Designing a minibinder against the Clp protease proteolytic subunit

The surface this binder covers on the ATP-dependent Clp protease proteolytic subunit is mostly helical, with leucines, alanines and tyrosines lying among polar and acidic side chains. The binder has 64 residues in three helices, and its second and third make most of the starting contacts.

Target sequence: MVVEQTSRGERSYDIYSRLLNDRIIMLSDEVNDATASLVVAQLLYLEAQDPEKDIQLYINSPGGSITSGMAIYDTMNYIKSDVSTICIGMAASMGAFLLSAGAKGKRLALPNSEIMIHQPSGGAQGQATDINIQAERIIKMKKQLNQMLADATGQPLEKIERDTERDNFMSAQEACEYGLVDKVIEKR

Starting binder: MSELQKHFIRSMTPEEVEKLYAFELAIIRKAKENYAGDPERLRQLEEAEANVRKFFDEVLEAMQ

A model of the two together, with the target as the first chain:
């Protein structure tokens, strides 16, 4: 959801309706059950309206829940419409993953945006058995996400693994050279 | 409370939030109609509806 600065809050609702009519979806908050639910519903709605037209997904997100992000990712790949992804502000963690998951040739970033990749983080807590189950799950998710990043960027998996060991912040141009986006665009 | 919920509370009236809420539920309803033959997408949309309802109910409650 994007809320523009307006003199009256009434225009915020009209802007959301106009954006959706133009096949524009905004992800401008943490990736969680609520935000992913809004995006998933909008993707399915727009695809049903016209499966042959592109959908534009603007991303300004610090990331969040991997499972919520996967719901968005799977929906993007399920529908027939190509989803063009556009980074505005920041795309970090799951936000960067979703940015790179846009249709090839249609993954974009504005010039002053920032993109950050890193490996999934999370601790194993609790009894020994619970710790082992969570550790195996984290390792499996890390491998899956790194492979998806490798596929999306064309970078070797080993390089993705090194580059995501710590928070790796990139300018829009650096992300383009890395393969996370296809083009840096400016407002016409 | 999420940052998006806080933003809505600061920048919208309850009436505007109610209109957005209704709009999002209408989007979900229409999507359910279009995917009526797809049980997995219907389950996904049912869960989405519950999450959306919780999100906006919390915003409206906080605005009282």
């Amino acid at each position: 959801m994007v809320v523009e600065q307006t003199s009256r809050g009434e225009r915020s609702y009209d802007i959301y309706s106009r954006l959706l009519n133009d096949r524009i979806i905004m992800l401008s908050d943490e990736v969680n059950d609520a935000t992913a639910s809004l995006v998933v519903a909008q993707l399915l709605y727009l695809e049903a309206q016209d499966p042959e037209k592109d959908i534009q997904l603007y991303i300004n997100s610090p990331g969040g829940s991997i499972t919520s992000g996967m719901a968005i990712y799977d929906t993007m790949n399920y529908i027939k419409s190509d989803v063009s992804t556009i980074c505005i502000g920041m795309a970090a963690s799951m936000g960067a993953f979703l940015l790179s998951a846009g249709a090839k040739g249609k993954r974009l970033a504005l010039p002053n945006s920032e993109i950050m990749i890193h490996q999934p983080s999370g601790g194993a807590q609790g009894q020994a058995t619970d710790i082992n189950i969570q550790a195996e799950r984290i390792i499996k998710m890390k491998k899956q996400l790194n492979q998806m990043l490798a596929d999306a960027t064309g970078q070797p998996l080993e390089k993705i693994e090194r580059d995501t060991e710590r928070d790796n912040f990139m300018s829009a141009q650096e992300a383009c050279e890395y393969g996370l986006v296809d083009k840096v665009i400016e407002k016409r | 409370m999420s940052e998006l919920q806080k933003h809505f509370i600061r920048s919208m009236t309850p009436e505007e939030v109610e209109k957005l809420y209704a709009f999002e539920l209408a989007i979900i309803r229409k999507a359910k109609e279009n995917y009526a033959g797809d049980p997995e997408r219907l389950r996904q949309l049912e869960e989405a509806e519950a999450n959306v309802r919780k999100f906006f109910d919390e915003v409206l409650e906080a605005m009282q």

Every structure and outcome here comes from computer prediction, and none from a binding experiment. Each variant is built on the best design so far and compared with it, and substitutions always refer to the binder.

Should Lys19Glu, Phe23Tyr and Val52Ile weaken binding? No, the variant is predicted to bind better, and all three carry forward. In the second helix, Lys19 only grazes target Tyr13, whereas the acidic Glu19 forms a salt bridge with target Arg11. Tyr23 keeps the phenylalanine's contacts with target Tyr13 and Ser17 but loses Leu20. In the third helix, the larger Ile52 reaches target Ser37 as well as Leu38. Charge pairing and fuller packing could both contribute.

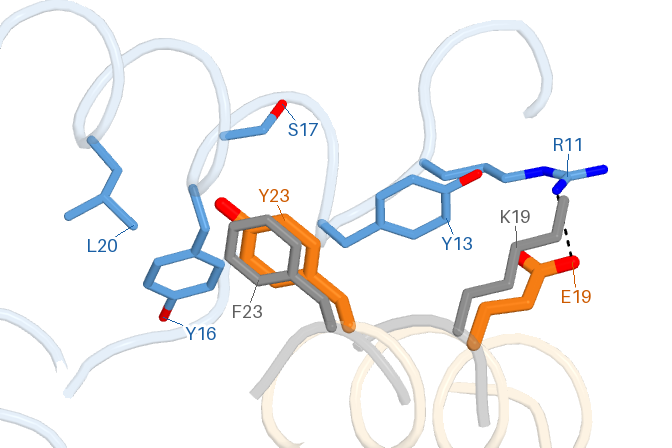
Phe23Tyr and Lys19Glu near target Arg11, Tyr13 and Ser17, with old side chains gray, new ones orange and target residues blue. In every panel, a dashed line is a polar contact in that particular model; only those that persist from model to model count as bonds in the text.

What is the verdict on Ile27Phe, Asn34Ala and Asn51His? Unfavorable, with much weaker predicted binding. Binder Ile27 lies against target Leu20 and Tyr45, Asn34 touches target Ala48, and Asn51 hydrogen bonds to target Ser37. The variant has no reliable placement, so crowding by the two new rings is only a guess.

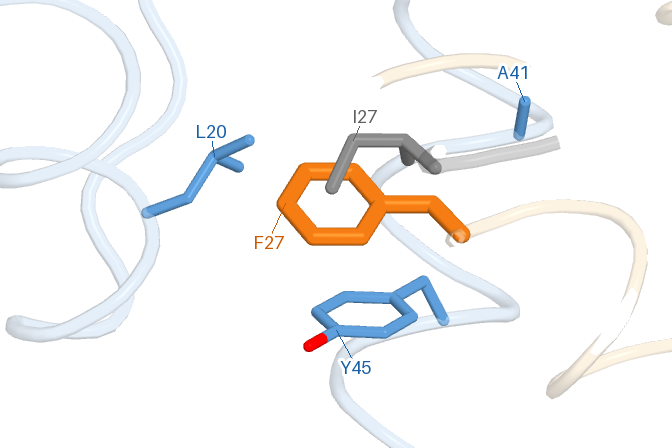
Ile27Phe beside target Leu20, Ala41 and Tyr45.

Are Glu24Asn, Tyr35Phe and Glu40Ile neutral together? No, they are predicted to be very detrimental. The substitutions shorten a side chain resting on target Leu38, remove the hydroxyl from a tyrosine that hydrogen bonds to target Glu47, and alter position 40, which has no lasting contact. The resulting pose is too uncertain to show which matters.

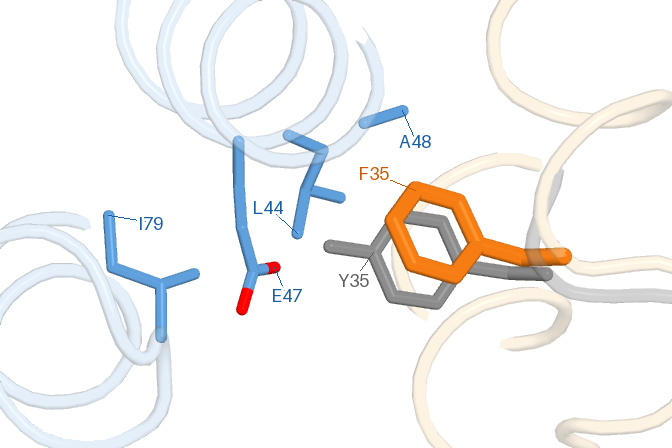
Tyr35Phe beside target Leu44, Glu47 and Ala48.

Should we expect worse binding from Lys30Trp, Tyr35Ile and Ile52Trp? Yes, far worse, and the model cannot settle on a pose. Tryptophans may be too bulky where binder Lys30 meets target Tyr45 and Ile52 meets target Ser37 and Leu38. Isoleucine at 35 also gives up the ring that covers target Leu44.

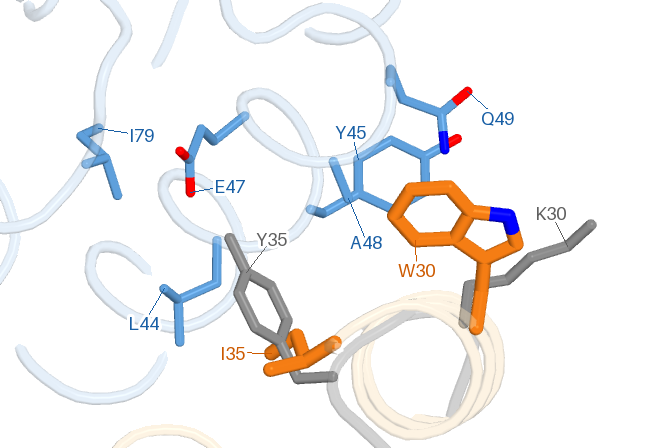
Tyr35Ile and Lys30Trp overlaid on the earlier pose, near target Leu44, Tyr45 and Glu47.

How do Tyr23Ile, Ile27Val and Glu40Ile fare? Poorly, with a large predicted loss and no dependable pose. The first two shrink side chains on neighboring turns of the second helix, possibly leaving gaps over target Tyr13, Ser17, Leu20 and Tyr45.

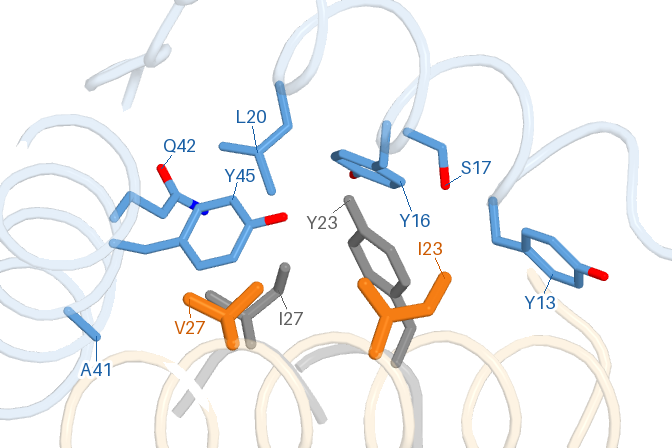
Ile27Val and Tyr23Ile facing target Tyr13, Ser17, Leu20 and Tyr45.

Is Gln44Leu a neutral change? No, it is predicted to be beneficial, and it stays. In the third helix, Gln44 touches target Val40 and hydrogen bonds to target Thr75. The new leucine packs against the target's own Leu44, suggesting that this spot suits a nonpolar side chain.

The binder also shifts. Its Ile27 trades target Tyr45 for Ala41 and Gln42, its Tyr35 gains a hydrogen bond to the backbone of target Ala48, and its Asp38 loses one to target Tyr78. The substitution earns the credit, though it may act partly through this movement.

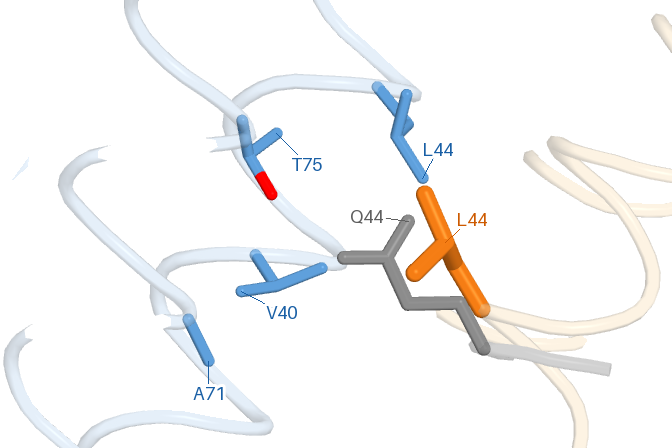
Gln44Leu among target Val40, Leu44 and Thr75.

Should Glu16Ile, Glu19Met and Phe55Gly bind worse than the best design so far? Yes, the prediction is much worse, with no trustworthy pose. Binder Glu16 has no regular partner, but methionine cannot replace Glu19's salt bridge to target Arg11. Glycine removes the side chain covering target Ala34 and may loosen the third helix.

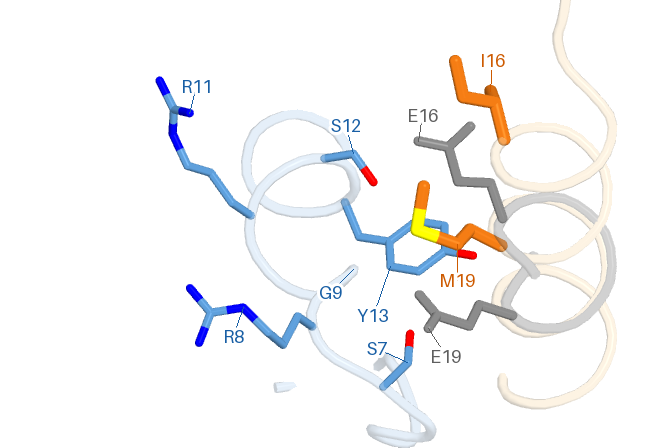
Glu19Met and Glu16Ile near target Arg11, Ser12 and Tyr13.

What is the verdict on Glu16Tyr, Glu19Gln and Asn34His? Much weaker computed binding. Tyr16 gains contacts with target Gly9, Ser12 and Tyr13, and His34 still touches target Ala48. However, the uncharged Gln19 loses the salt bridge to target Arg11 and the hydrogen bond to Tyr13. The pose moves too, returning binder Ile27 to target Tyr45 and pulling binder Ala31 off it. The new packing apparently cannot offset the losses.

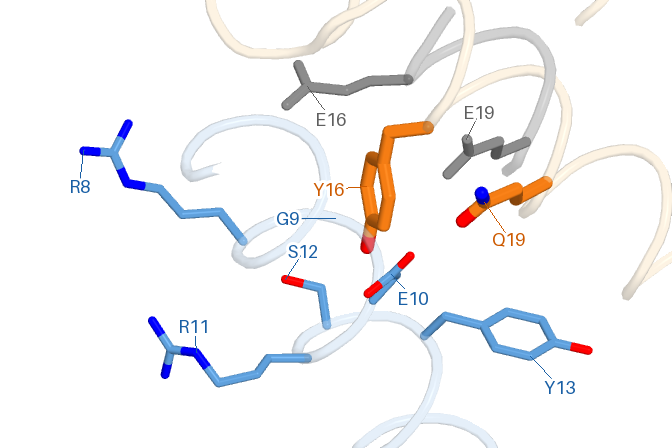
Glu16Tyr and Glu19Gln near target Gly9, Arg11, Ser12 and Tyr13.

Is Tyr35Phe neutral on its own? No, it is predicted to be highly detrimental, and the binder's placement becomes uncertain. At the end of the second helix, Tyr35 packs against target Leu44 and Ala48 and hydrogen bonds to their backbones and to Glu47. Only the hydroxyl is removed, so this particular design seems to rely on it.

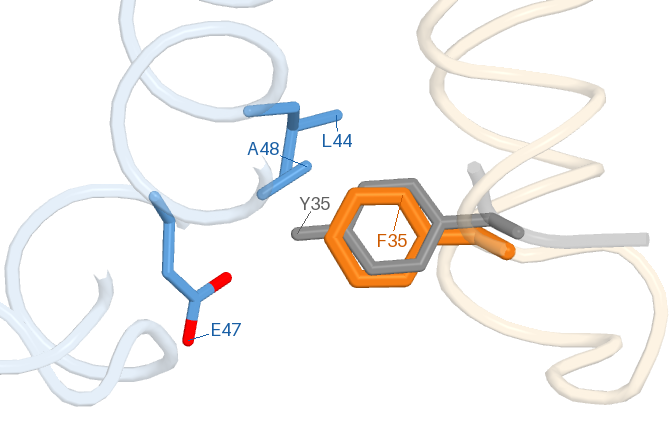
Tyr35Phe with target Leu44, Glu47 and Ala48.

Should Ile27Val, Arg41Tyr and Asn51Tyr reduce binding? Yes, the predicted drop is large. Valine offers less surface to target Leu20, Ala41 and Gln42. Tyrosine cannot reproduce binder Arg41's salt bridge to target Glu47, and may fit badly where Asn51 bonds to target Ser37. With no credible pose, these remain possibilities.

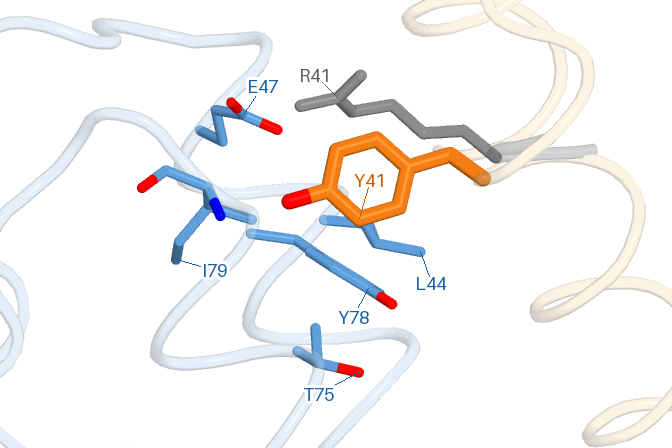
Arg41Tyr overlaid on the earlier pose, near target Leu44, Glu47 and Tyr78.

Where do Glu19Gln, Glu24Gln and Arg41Met leave the design? With far weaker predicted binding and an unresolved pose. The shapes stay similar, but three charges vanish. Two of them pair with target Arg11 and Glu47, making lost salt bridges a plausible cause.

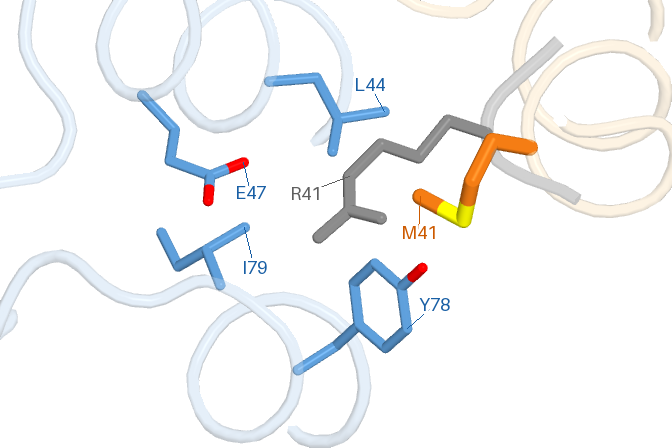
Arg41Met near target Leu44, Glu47 and Tyr78.

Are Glu19Trp, Leu45Lys and Ile52Val a neutral set? No, modelled binding is much worse, and the binder sits differently. Trp19 exchanges a salt bridge for packing against target Arg8, Arg11, Ser12 and Ile15. Lys45 abandons the leucine's partners, target Ala41 and Leu44, to pair with Glu114. Val52 leaves target Ser37 and only brushes Asn60, Ile88 and Gly89. A charge on the third helix's nonpolar face may drive the move.

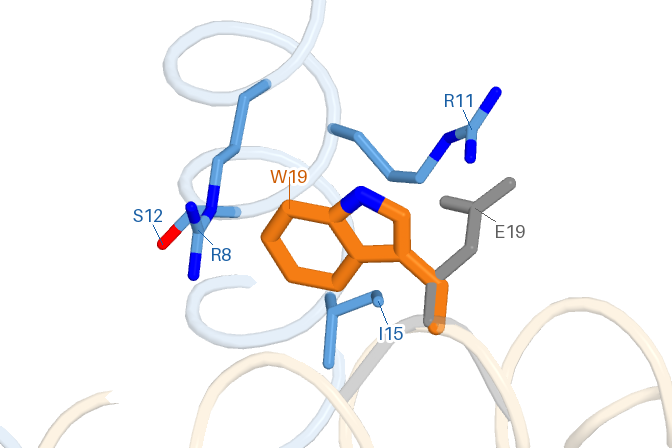
Glu19Trp near target Arg8, Arg11, Ser12 and Ile15, with the earlier binder overlaid on the variant's pose.

Should Glu16Thr, Ile27Phe and Ala48Glu bind less well? Yes, far less well by prediction, and no clear pose emerges. Position 16 has no steady contact to lose. Phenylalanine may overfill binder Ile27's space, while glutamate puts bulk and charge where the small binder Ala48 meets target Ser37.

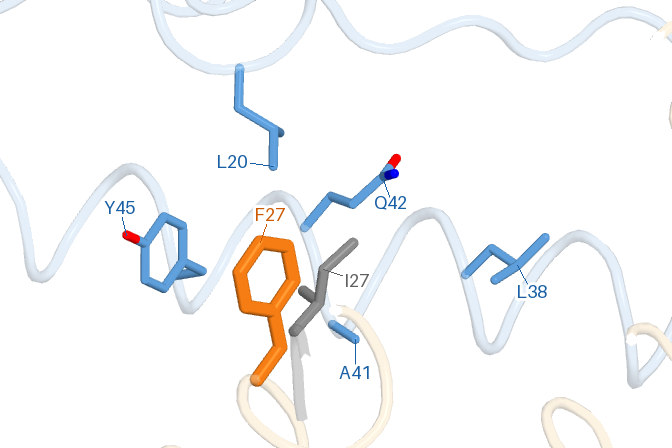
Ile27Phe among target Leu20, Ala41 and Gln42.

What is the verdict on Lys6Arg, His7Lys and Lys30Glu? Favorable, with much stronger predicted binding, so all three are kept. In the first helix, position 6 remains without a steady partner, but Lys7 forms a salt bridge with target Asp29 that histidine lacks. Glu30 keeps the lysine's packing against target Tyr45 and adds a hydrogen bond to Gln49.

Meanwhile, binder Ile27 swaps target Ala41 and Gln42 for Tyr45, and binder Tyr35 loses its bond to the backbone of target Leu44. The two new polar contacts probably help, though their shares cannot be separated.

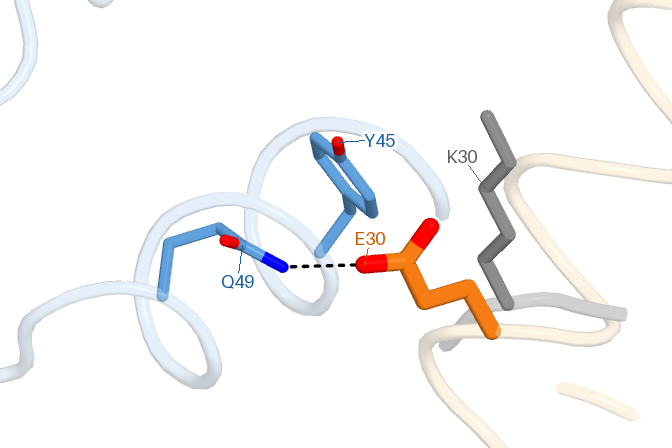
Lys30Glu beside target Tyr45 and Gln49.

Are Tyr35Phe, Glu40Ile and Phe55Leu neutral here? No, they are predicted to be beneficial and are retained. Phe35 gives up the tyrosine's hydrogen bonds but packs against target Leu44, Glu47 and Ala48. Ile40 rests on target Tyr78, which the glutamate only skims, and Leu55 preserves the contact with target Ala34. Binder Leu44 loses touch with target Tyr78, and binder Leu45 with target Ala41.

Tyr35Phe and Glu40Ile both appear in earlier, much weaker variants. Contacts added since then may make the hydroxyl dispensable, but the structures do not settle this.

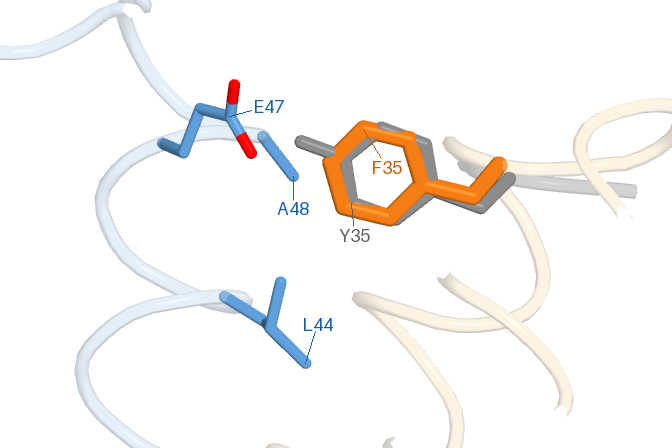
Tyr35Phe against target Leu44, Glu47 and Ala48.

This variant is the best overall, with a confidently modelled interface and far stronger predicted binding than the start.

Final binder: MSELQRKFIRSMTPEEVEELYAYELAIIREAKENFAGDPIRLRLLEEAEANIRKLFDEVLEAMQ

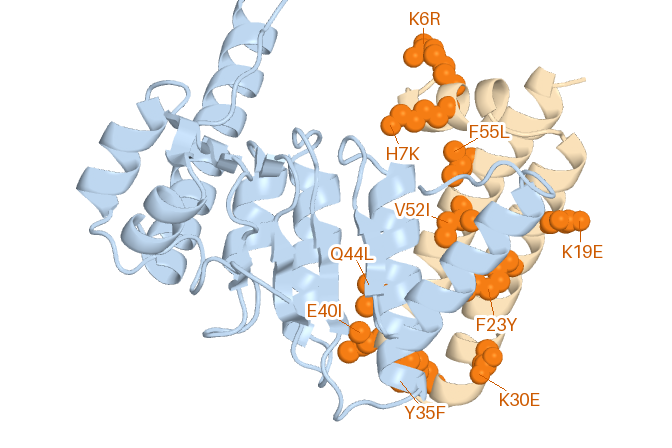
The final complex, with the target pale blue, the binder pale orange and side chains that differ from the start as orange spheres.

For this target, the predictions favor a nonpolar center: binder Ile27 against target Leu20 and Tyr45, an aromatic ring at binder position 35, and leucines at binder positions 44 and 45 against target Leu44. Binder Ile40 covers target Tyr78, while binder Ala48, Ile52 and Leu55 follow the target helix bearing Ala34, Ser37 and Leu38.

Around that center they favor matched polar partners: binder Lys7 with target Asp29, Glu30 with target Gln49, Arg41 with target Glu47, and Asn51 with target Ser37. Binder Glu19 also seems worth keeping, although its bridge to target Arg11 is not among the final contacts.

The predictions discourage resizing binder Ile27, adding charge at binder positions 45 or 48, and neutralizing salt bridges, though each warning rests on combined substitutions. Removing the hydroxyl at binder position 35 is a risk that depends on the rest of the design.